# Variants of a minibinder against a Streptomyces nuclear transport factor 2 family protein

The target was a nuclear transport factor 2 family protein from Streptomyces.

Target sequence: MSLDVRDLLAPAAPGKADLPLAPDVVFHSPVADYSGRDDVAHLFPKLGQCLTGIEPVQEFTEDGGRHSVTTFHGSVRDETVYGAFVQEVDDQGRLTEATLLIRPLSTLRTAVSLMREALTADPLPSSR

Starting minibinder: KRERFERLREKMRPLVRELQEIRRNVGGEEGTRLMHETIKRYTRPIPEILEFLKTFGLNPDNEKHVESSANLLIVFAGA

Predicted structure:
């Protein structure tokens, strides 16, 4: 059973349930890798502020159900973005590995700029 | 805001040009080693570049971060 990328990247809010992340989750962003529940849980809501209006297009799920790919389009600022979210889940439905791929390059550059601002304002737990 | 963004990119351009040159001309482990040395050479005297990498959880002294650092820099400040 795949997790919905829109739920994973939903805004942080009081009373929001913890994200279904394995303790040793690994996230491969388009430009860097992150590991550990604390950093990934910090990062995902910020990605959702950057990557808005996500509309899934296709979902491909492996037989046995642990791996899936969701293709999507959405927005970064005023630019259309296209991408794929690749995920692996464990027996308990927790995310163990995820990869975010996006195009085109100019929009990825805009996303990097926005993420720089977000992480400067509110640094990763591991960077403290 | 846009001025600070462009100013940072401008400071990075010499580094990015060297990284792209290494990737065009030198592959494999030697290319990675040269990129590692190049990243260290620019980040030590230019704190804005060091802080940019640190913001994304990247350490210029960690050789496991070399490819990610190069990708990020090229994406952000490439032509």

All structures and outcomes described here were computed, and none was measured at the bench.

## T55A and V75L

The first variant changed two binder residues. Thr55, on helix 3, lay against target Arg116 and Leu119, while Val75, on helix 4, touched target Val31, Leu105 and Leu108 and made a backbone hydrogen bond to Arg109. Predicted binding was weaker, and the starting design remained the running best. The model could not place the variant reliably, and the effects of the two mutations could not be separated.

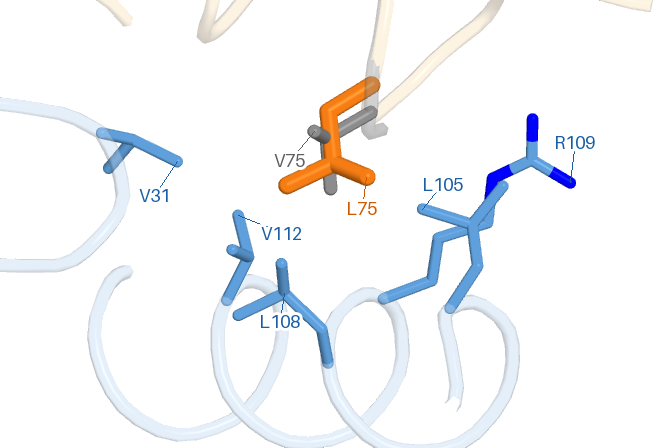
V75L near target Val31, Leu105, Leu108, Arg109 and Val112, with the old side chain gray, the new one orange and target residues blue. In every panel, a dashed line is a polar contact in that particular model; the text goes by what most predictions agree on, which may be fewer bonds.

## I74E

Binder Ile74, on helix 4, only grazed target Arg109. With glutamate there, the design was inferior by the score. No dependable binding geometry emerged, so there was no evidence that the new carboxylate paired with the arginine.

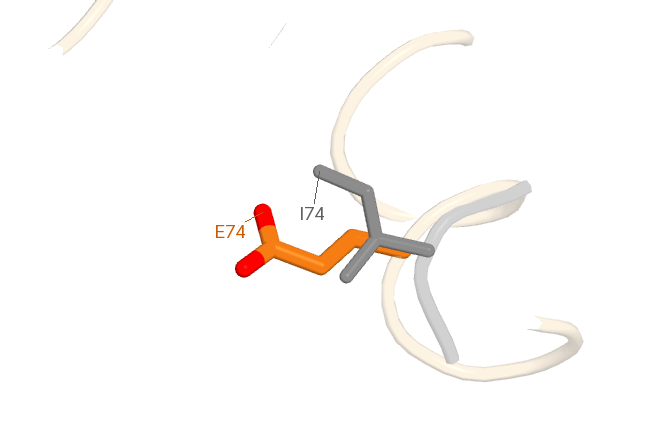
I74E, with no target residue close enough to be drawn.

## T55I

Isoleucine replaced binder Thr55 beside target Arg116 and Leu119, keeping the branched shape but removing the hydroxyl. The variant was less likely to bind, by the model. Its placement was uncertain; either the extra bulk or the lost polarity may have mattered.

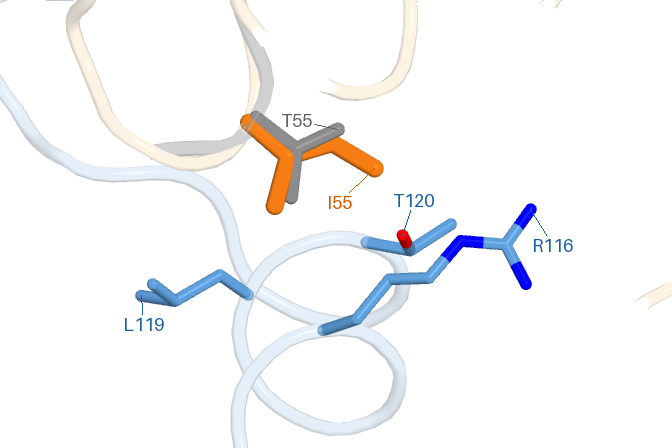
T55I laid onto the earlier design's pose, with target Arg116, Leu119 and Thr120.

## S68A and F76V

Both mutations shortened side chains on binder helix 4, where Ser68 touched target Ala32 and Phe76 covered target Val112 and Ser113. Together they were predicted to diminish binding. The modelled complex was too uncertain to yield contacts. Valine would cover less of the target helix than a phenyl ring, but neither mutation was tried alone.

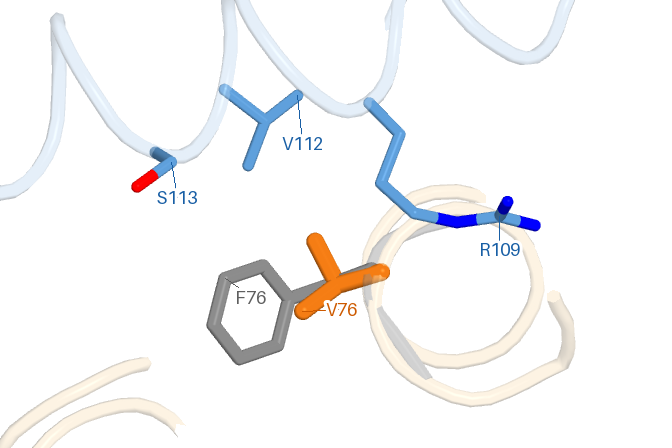
F76V laid onto the earlier design's pose, with target Arg109, Val112 and Ser113.

## V75Y

Binder Val75, nestled among target Val31, Leu105 and Leu108, became tyrosine. This was predicted to destabilize the complex. The model found no convincing arrangement, plausibly because a long aromatic side chain could not fit a site that accommodated valine.

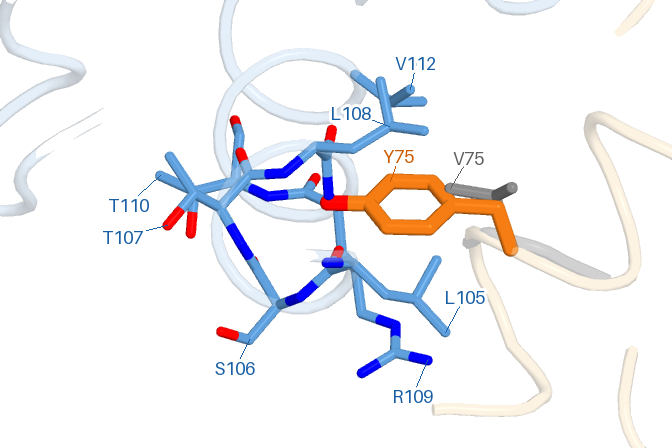
V75Y overlaid on the earlier design's pose, with target residues including Leu105, Leu108, Arg109 and Val112.

## F52Q

Glutamine replaced binder Phe52, whose ring projected from helix 3 onto target Arg116. Predicted binding weakened, and the binder's position became unclear. Arginine offers an aliphatic stem and a flat guanidinium group to pack against, and a flexible, polar glutamine probably made poorer use of them.

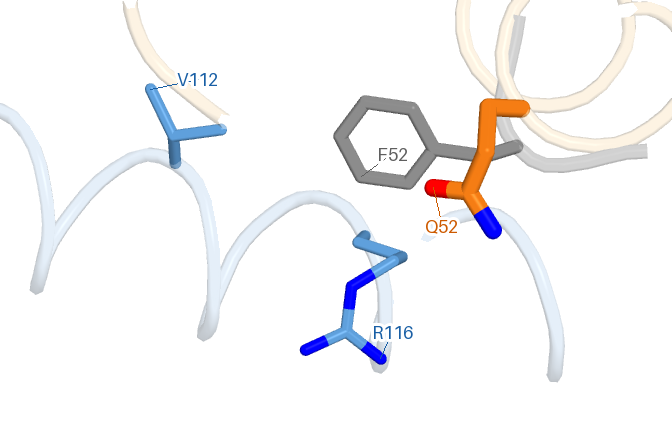
F52Q beside target Val112 and Arg116.

## T55E

This mutation put a negative charge in place of binder Thr55, next to target Arg116 and Leu119. By the score, the variant was inferior. No salt bridge could be established from its uncertain structure, and a charged group may have been unwelcome so near the leucine.

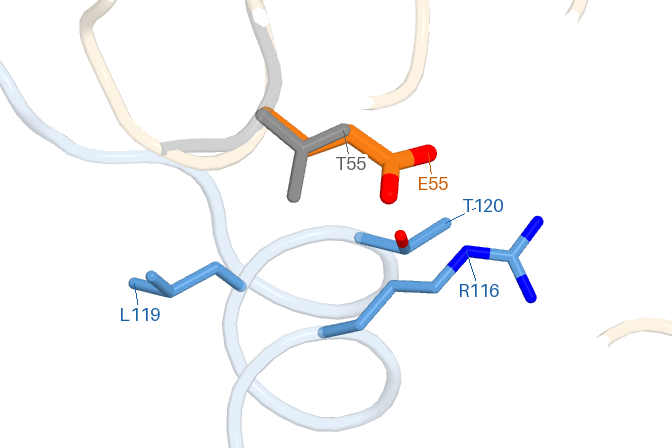
T55E overlaid on the earlier design's pose, with target Arg116, Leu119 and Thr120.

## F56V and F76W

Binder Phe56, on helix 3, contacted target Val112, Met115, Arg116 and Leu119, with a backbone hydrogen bond to Tyr34. It shrank to valine, while binder Phe76, over target Val112 and Ser113, grew to tryptophan. The model rated this variant less likely to bind and did not dock it with confidence. Lost packing at one site, crowding at the other, or both could have been responsible.

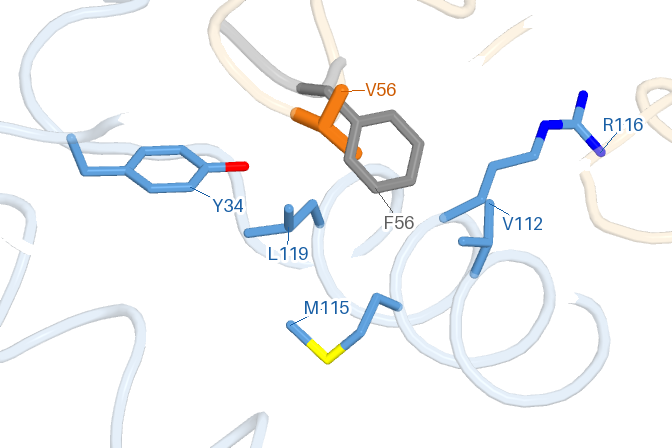
F56V laid onto the earlier design's pose, with target Tyr34, Val112, Met115, Arg116 and Leu119.

## S68M

The binder's small Ser68, resting against Ala32 in a target loop, became methionine. The mutation was predicted to diminish binding. No trustworthy contacts could be read, though a long side chain may have lacked room where helix 4 approached the loop.

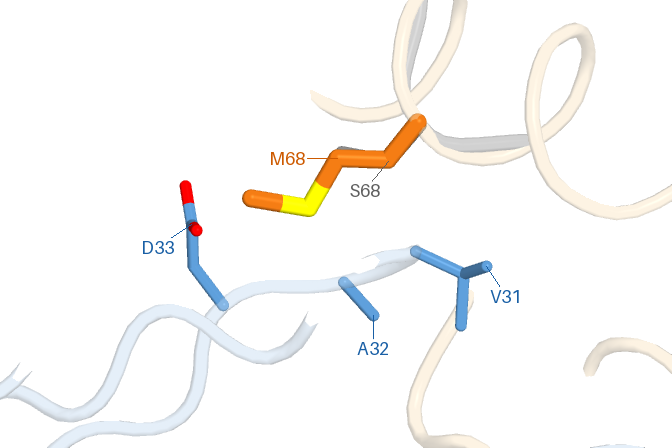
S68M overlaid on the earlier design's pose, with target Val31, Ala32 and Asp33.

## F56M

Methionine replaced binder Phe56 on the patch formed by target Val112, Met115, Arg116 and Leu119. Predicted binding was weaker, leaving the starting design as the running best. The variant had no well-defined position on the target. Hydrophobicity alone seemed insufficient here, and the ring's flat, rigid shape probably counted.

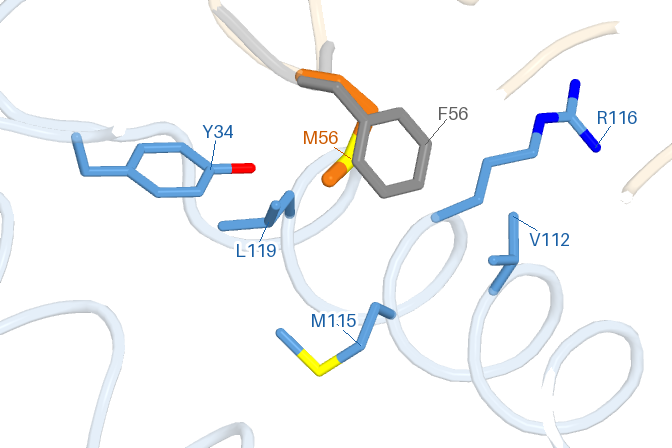
F56M laid onto the earlier design's pose, with target Tyr34, Val112, Met115, Arg116 and Leu119.

## R2E and F52L

Binder Arg2, on helix 1, sat near the like-charged target Arg77 and became glutamate, while binder Phe52, against target Arg116, became leucine. Predicted binding was far stronger, and both mutations were carried forward in the new running best.

Glu2 made no persistent target contact, and Leu52 still lay against Arg116. Elsewhere, binder Phe5 shifted from target Ser113 to Arg116, and binder Arg9 was no longer close to target Arg109. Target Val112 gained contact with binder Val75 and lost it with Leu72. Reduced repulsion from an arginine-rich surface was a plausible explanation, although this variant could not assign the credit to either mutation.

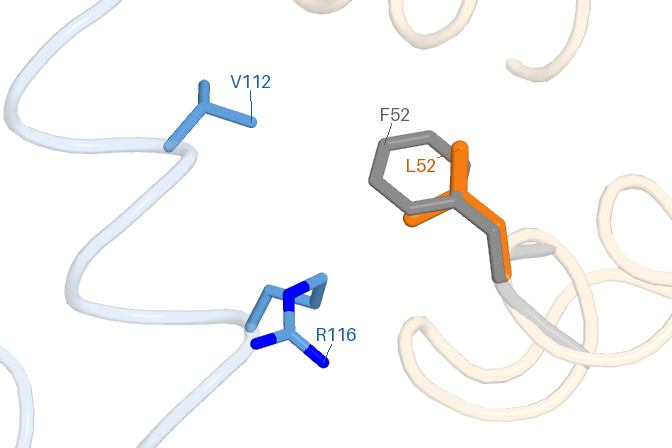
F52L beside target Val112 and Arg116.

## G78Y

Tyrosine replaced Gly78, which lay in the binder's C-terminal loop and just brushed target Arg109 in the running best. The variant was far inferior by the score and could not be placed reliably. Glycine may have been needed for its small size or for backbone angles that other residues adopt poorly.

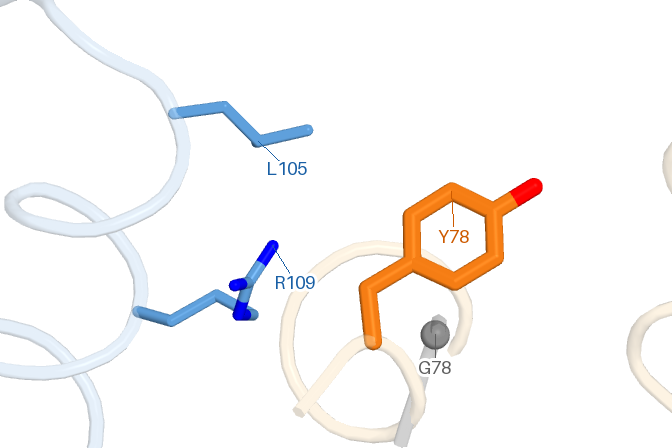
G78Y near target Leu105 and Arg109.

## V75W

Binder Val75 now touched target Leu108, Arg109 and Val112, retaining its backbone hydrogen bond to Arg109. Tryptophan in its place was predicted to destabilize the complex severely. As with tyrosine, no credible docking resulted, which again suggested too little space for a large ring.

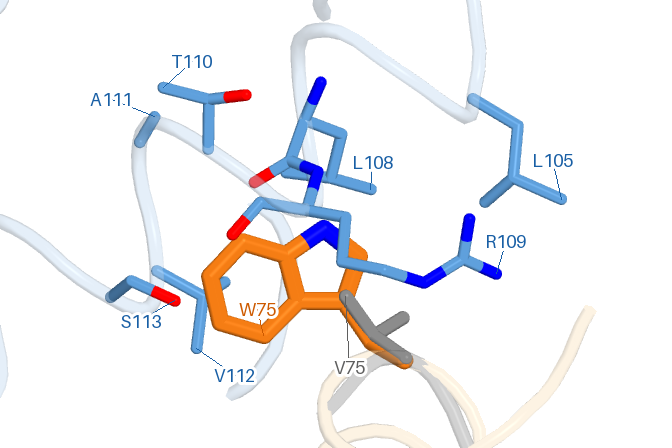
V75W overlaid on the earlier design's pose, with target residues including Leu105, Leu108, Arg109 and Val112.

## F56I

Isoleucine took the place of binder Phe56, which still contacted target Val112, Met115, Arg116 and Leu119. By the model, binding became much less likely. The interface was left unresolved, but a shorter, branched side chain presumably could not span the patch as the ring had.

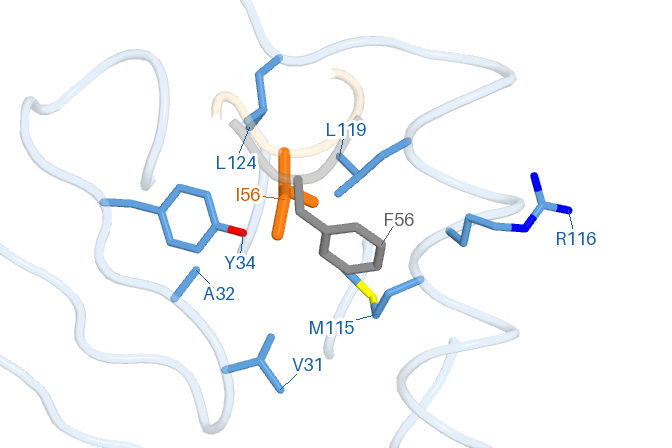
F56I laid onto the earlier design's pose, with target residues including Tyr34, Met115, Arg116 and Leu119.

## T55A

Binder Thr55, touching target Arg116 and Leu119, was changed to alanine, this time alone. Predicted binding was weaker than for the running best. Ala55 kept the contact with Leu119 but no longer reached Arg116, and binder Phe5 picked up a contact with target Glu117. The smaller side chain probably filled this part of the interface less well.

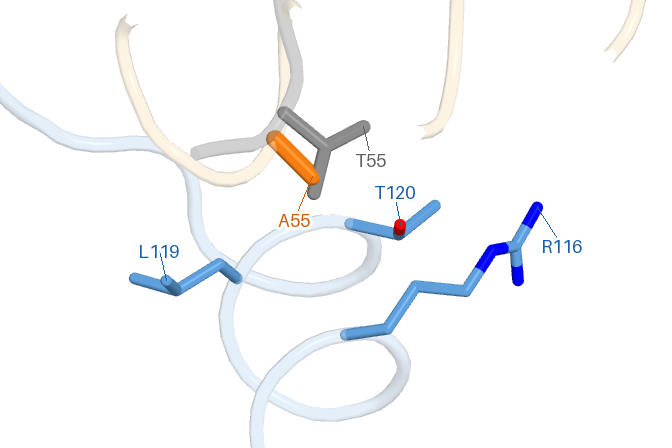
T55A beside target Arg116, Leu119 and Thr120.

## F5D

On binder helix 1, Phe5 leaned against target Arg116 and was replaced by aspartate. The mutation was predicted to boost binding greatly, and it joined R2E and F52L in the running best. Asp5 formed a salt bridge with the same arginine. The likely advantage was a division of labour: the carboxylate paired with the charged tip of Arg116, while binder helix 3 continued to supply packing around that side chain.

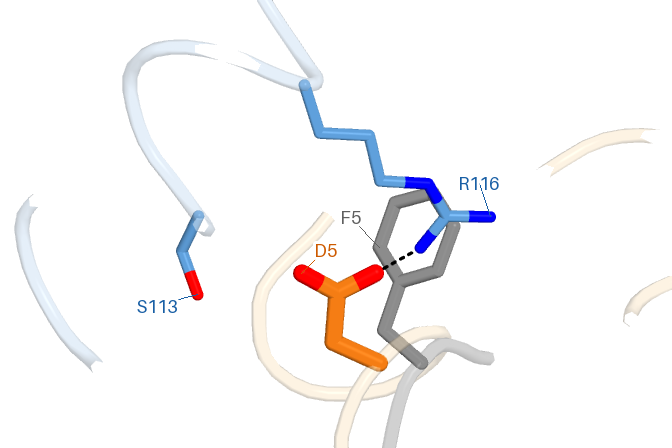
F5D beside target Ser113 and Arg116.

## L52F

Binder Leu52, in contact with target Arg116, was returned to phenylalanine. This variant was superior by the score and became the running best. Phe52 also lay against Arg116, and the contacts changed around it. Binder Asp5 gained a hydrogen bond to target Ser113, binder Leu72 regained target Val112, binder Val75 exchanged target Val112 for Leu105, and binder Thr55 lost touch with target Arg116.

The ring probably suited the arginine better than leucine did. The result also suggested that R2E had driven the earlier paired gain, although Asp5 had since changed the background.

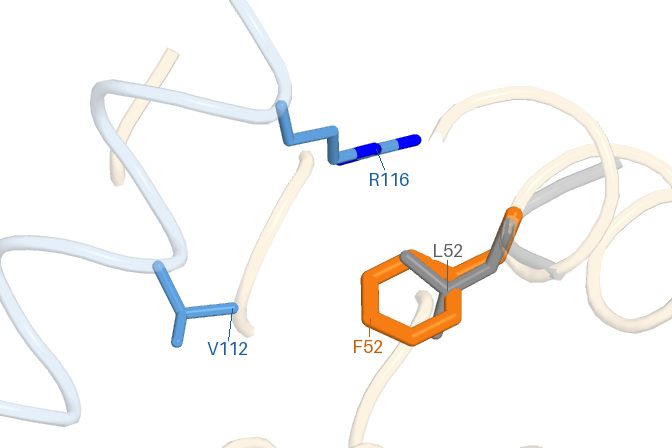
L52F beside target Val112 and Arg116.

## F52W and F76Y

Two aromatic side chains of the binder were enlarged: Phe52, against target Arg116, and Phe76, over target Val112 and Ser113. Predicted binding was much weaker, and neither mutation was kept. Trp52 reached both Val112 and Arg116, while Tyr76 retained only Val112. Binder Thr55 touched target Arg116 again, but binder Asp5 lost its salt bridge to that residue. Losing the ion pair may have outweighed the added packing, though either mutation could have caused it.

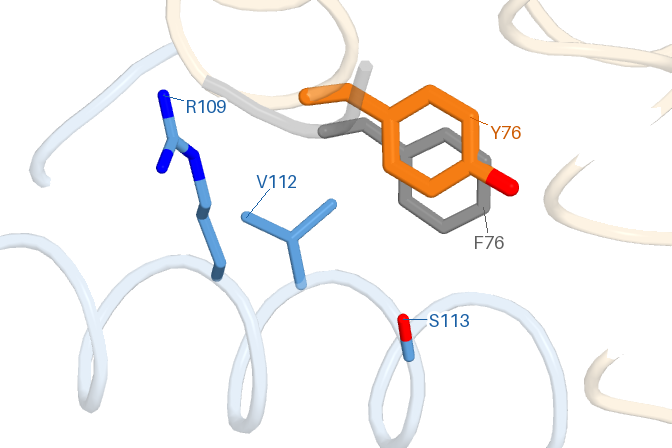
F76Y near target Arg109, Val112 and Ser113.

## F56H

Histidine replaced binder Phe56, which in the running best contacted target Val112, Met115 and Arg116 and kept its backbone hydrogen bond to Tyr34. The change was predicted to diminish binding sharply. The model gave no reliable complex; a smaller, more polar ring was probably a poor match for this largely nonpolar patch.

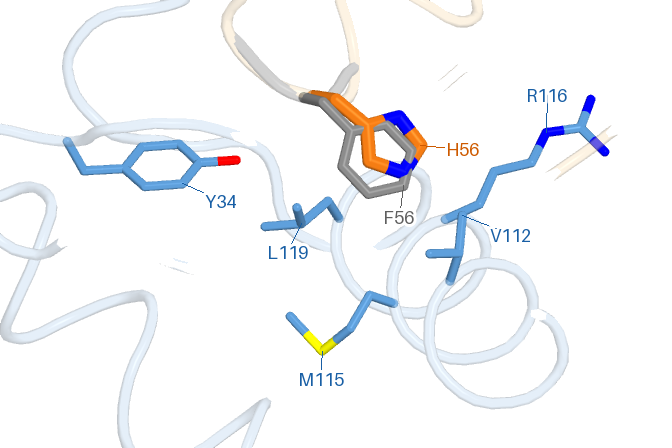
F56H overlaid on the earlier design's pose, with target Tyr34, Val112, Met115, Arg116 and Leu119.

## The final design: R2E and F5D

The best design overall was the one produced by L52F, which differed from the start only by R2E and F5D. Its predicted binding was far stronger than the starting design's, and its interface was modelled with confidence.

Final sequence: KEERDERLREKMRPLVRELQEIRRNVGGEEGTRLMHETIKRYTRPIPEILEFLKTFGLNPDNEKHVESSANLLIVFAGA

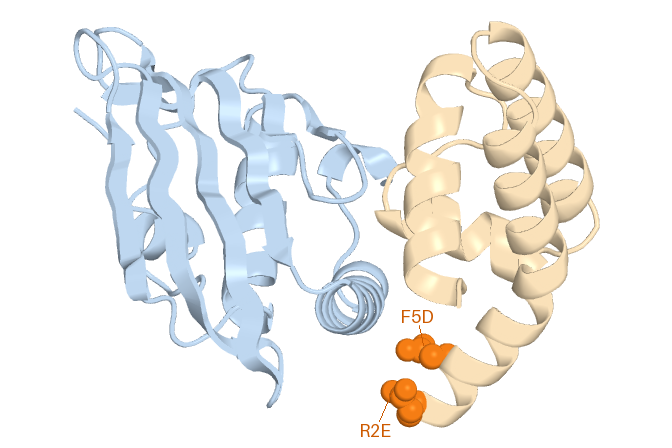
The whole final complex, with the target pale blue, the binder pale orange and the side chains changed by R2E and F5D as orange spheres.

## What the predictions favored

The predictions favored acidic residues on binder helix 1, facing a target surface rich in arginine. The clearest case was Asp5, which paired with target Arg116 and hydrogen-bonded to Ser113. Glu2 probably helped by removing repulsion, though it was never tested alone. Charge preference was local: binder Lys1 formed a salt bridge with target Glu117, binder Arg9 hydrogen-bonded to target Ser113, and glutamate was disfavored at binder positions 55 and 74 despite nearby arginines.

On binder helices 3 and 4, the predictions favored closely fitted, mostly nonpolar packing. Phe56 covered target Val112, Met115 and Arg116, and methionine, isoleucine and histidine each fell short of it. Binder Phe52 was preferred to leucine or glutamine against target Arg116. Binder Leu72 and Phe76 met target Val112, although Phe76 was only ever changed alongside another residue. The compact binder Val75 fitted among target Val31, Leu105, Leu108 and Arg109.

Around that core, the model preferred the binder's small residues Thr55, Ser68 and Gly78 to every replacement tried. The changes to avoid, by these predictions, were large rings at positions 75 and 78, a long side chain at 68, loss of the phenyl ring at 56, and substitutions that disturbed the salt bridge between binder Asp5 and target Arg116.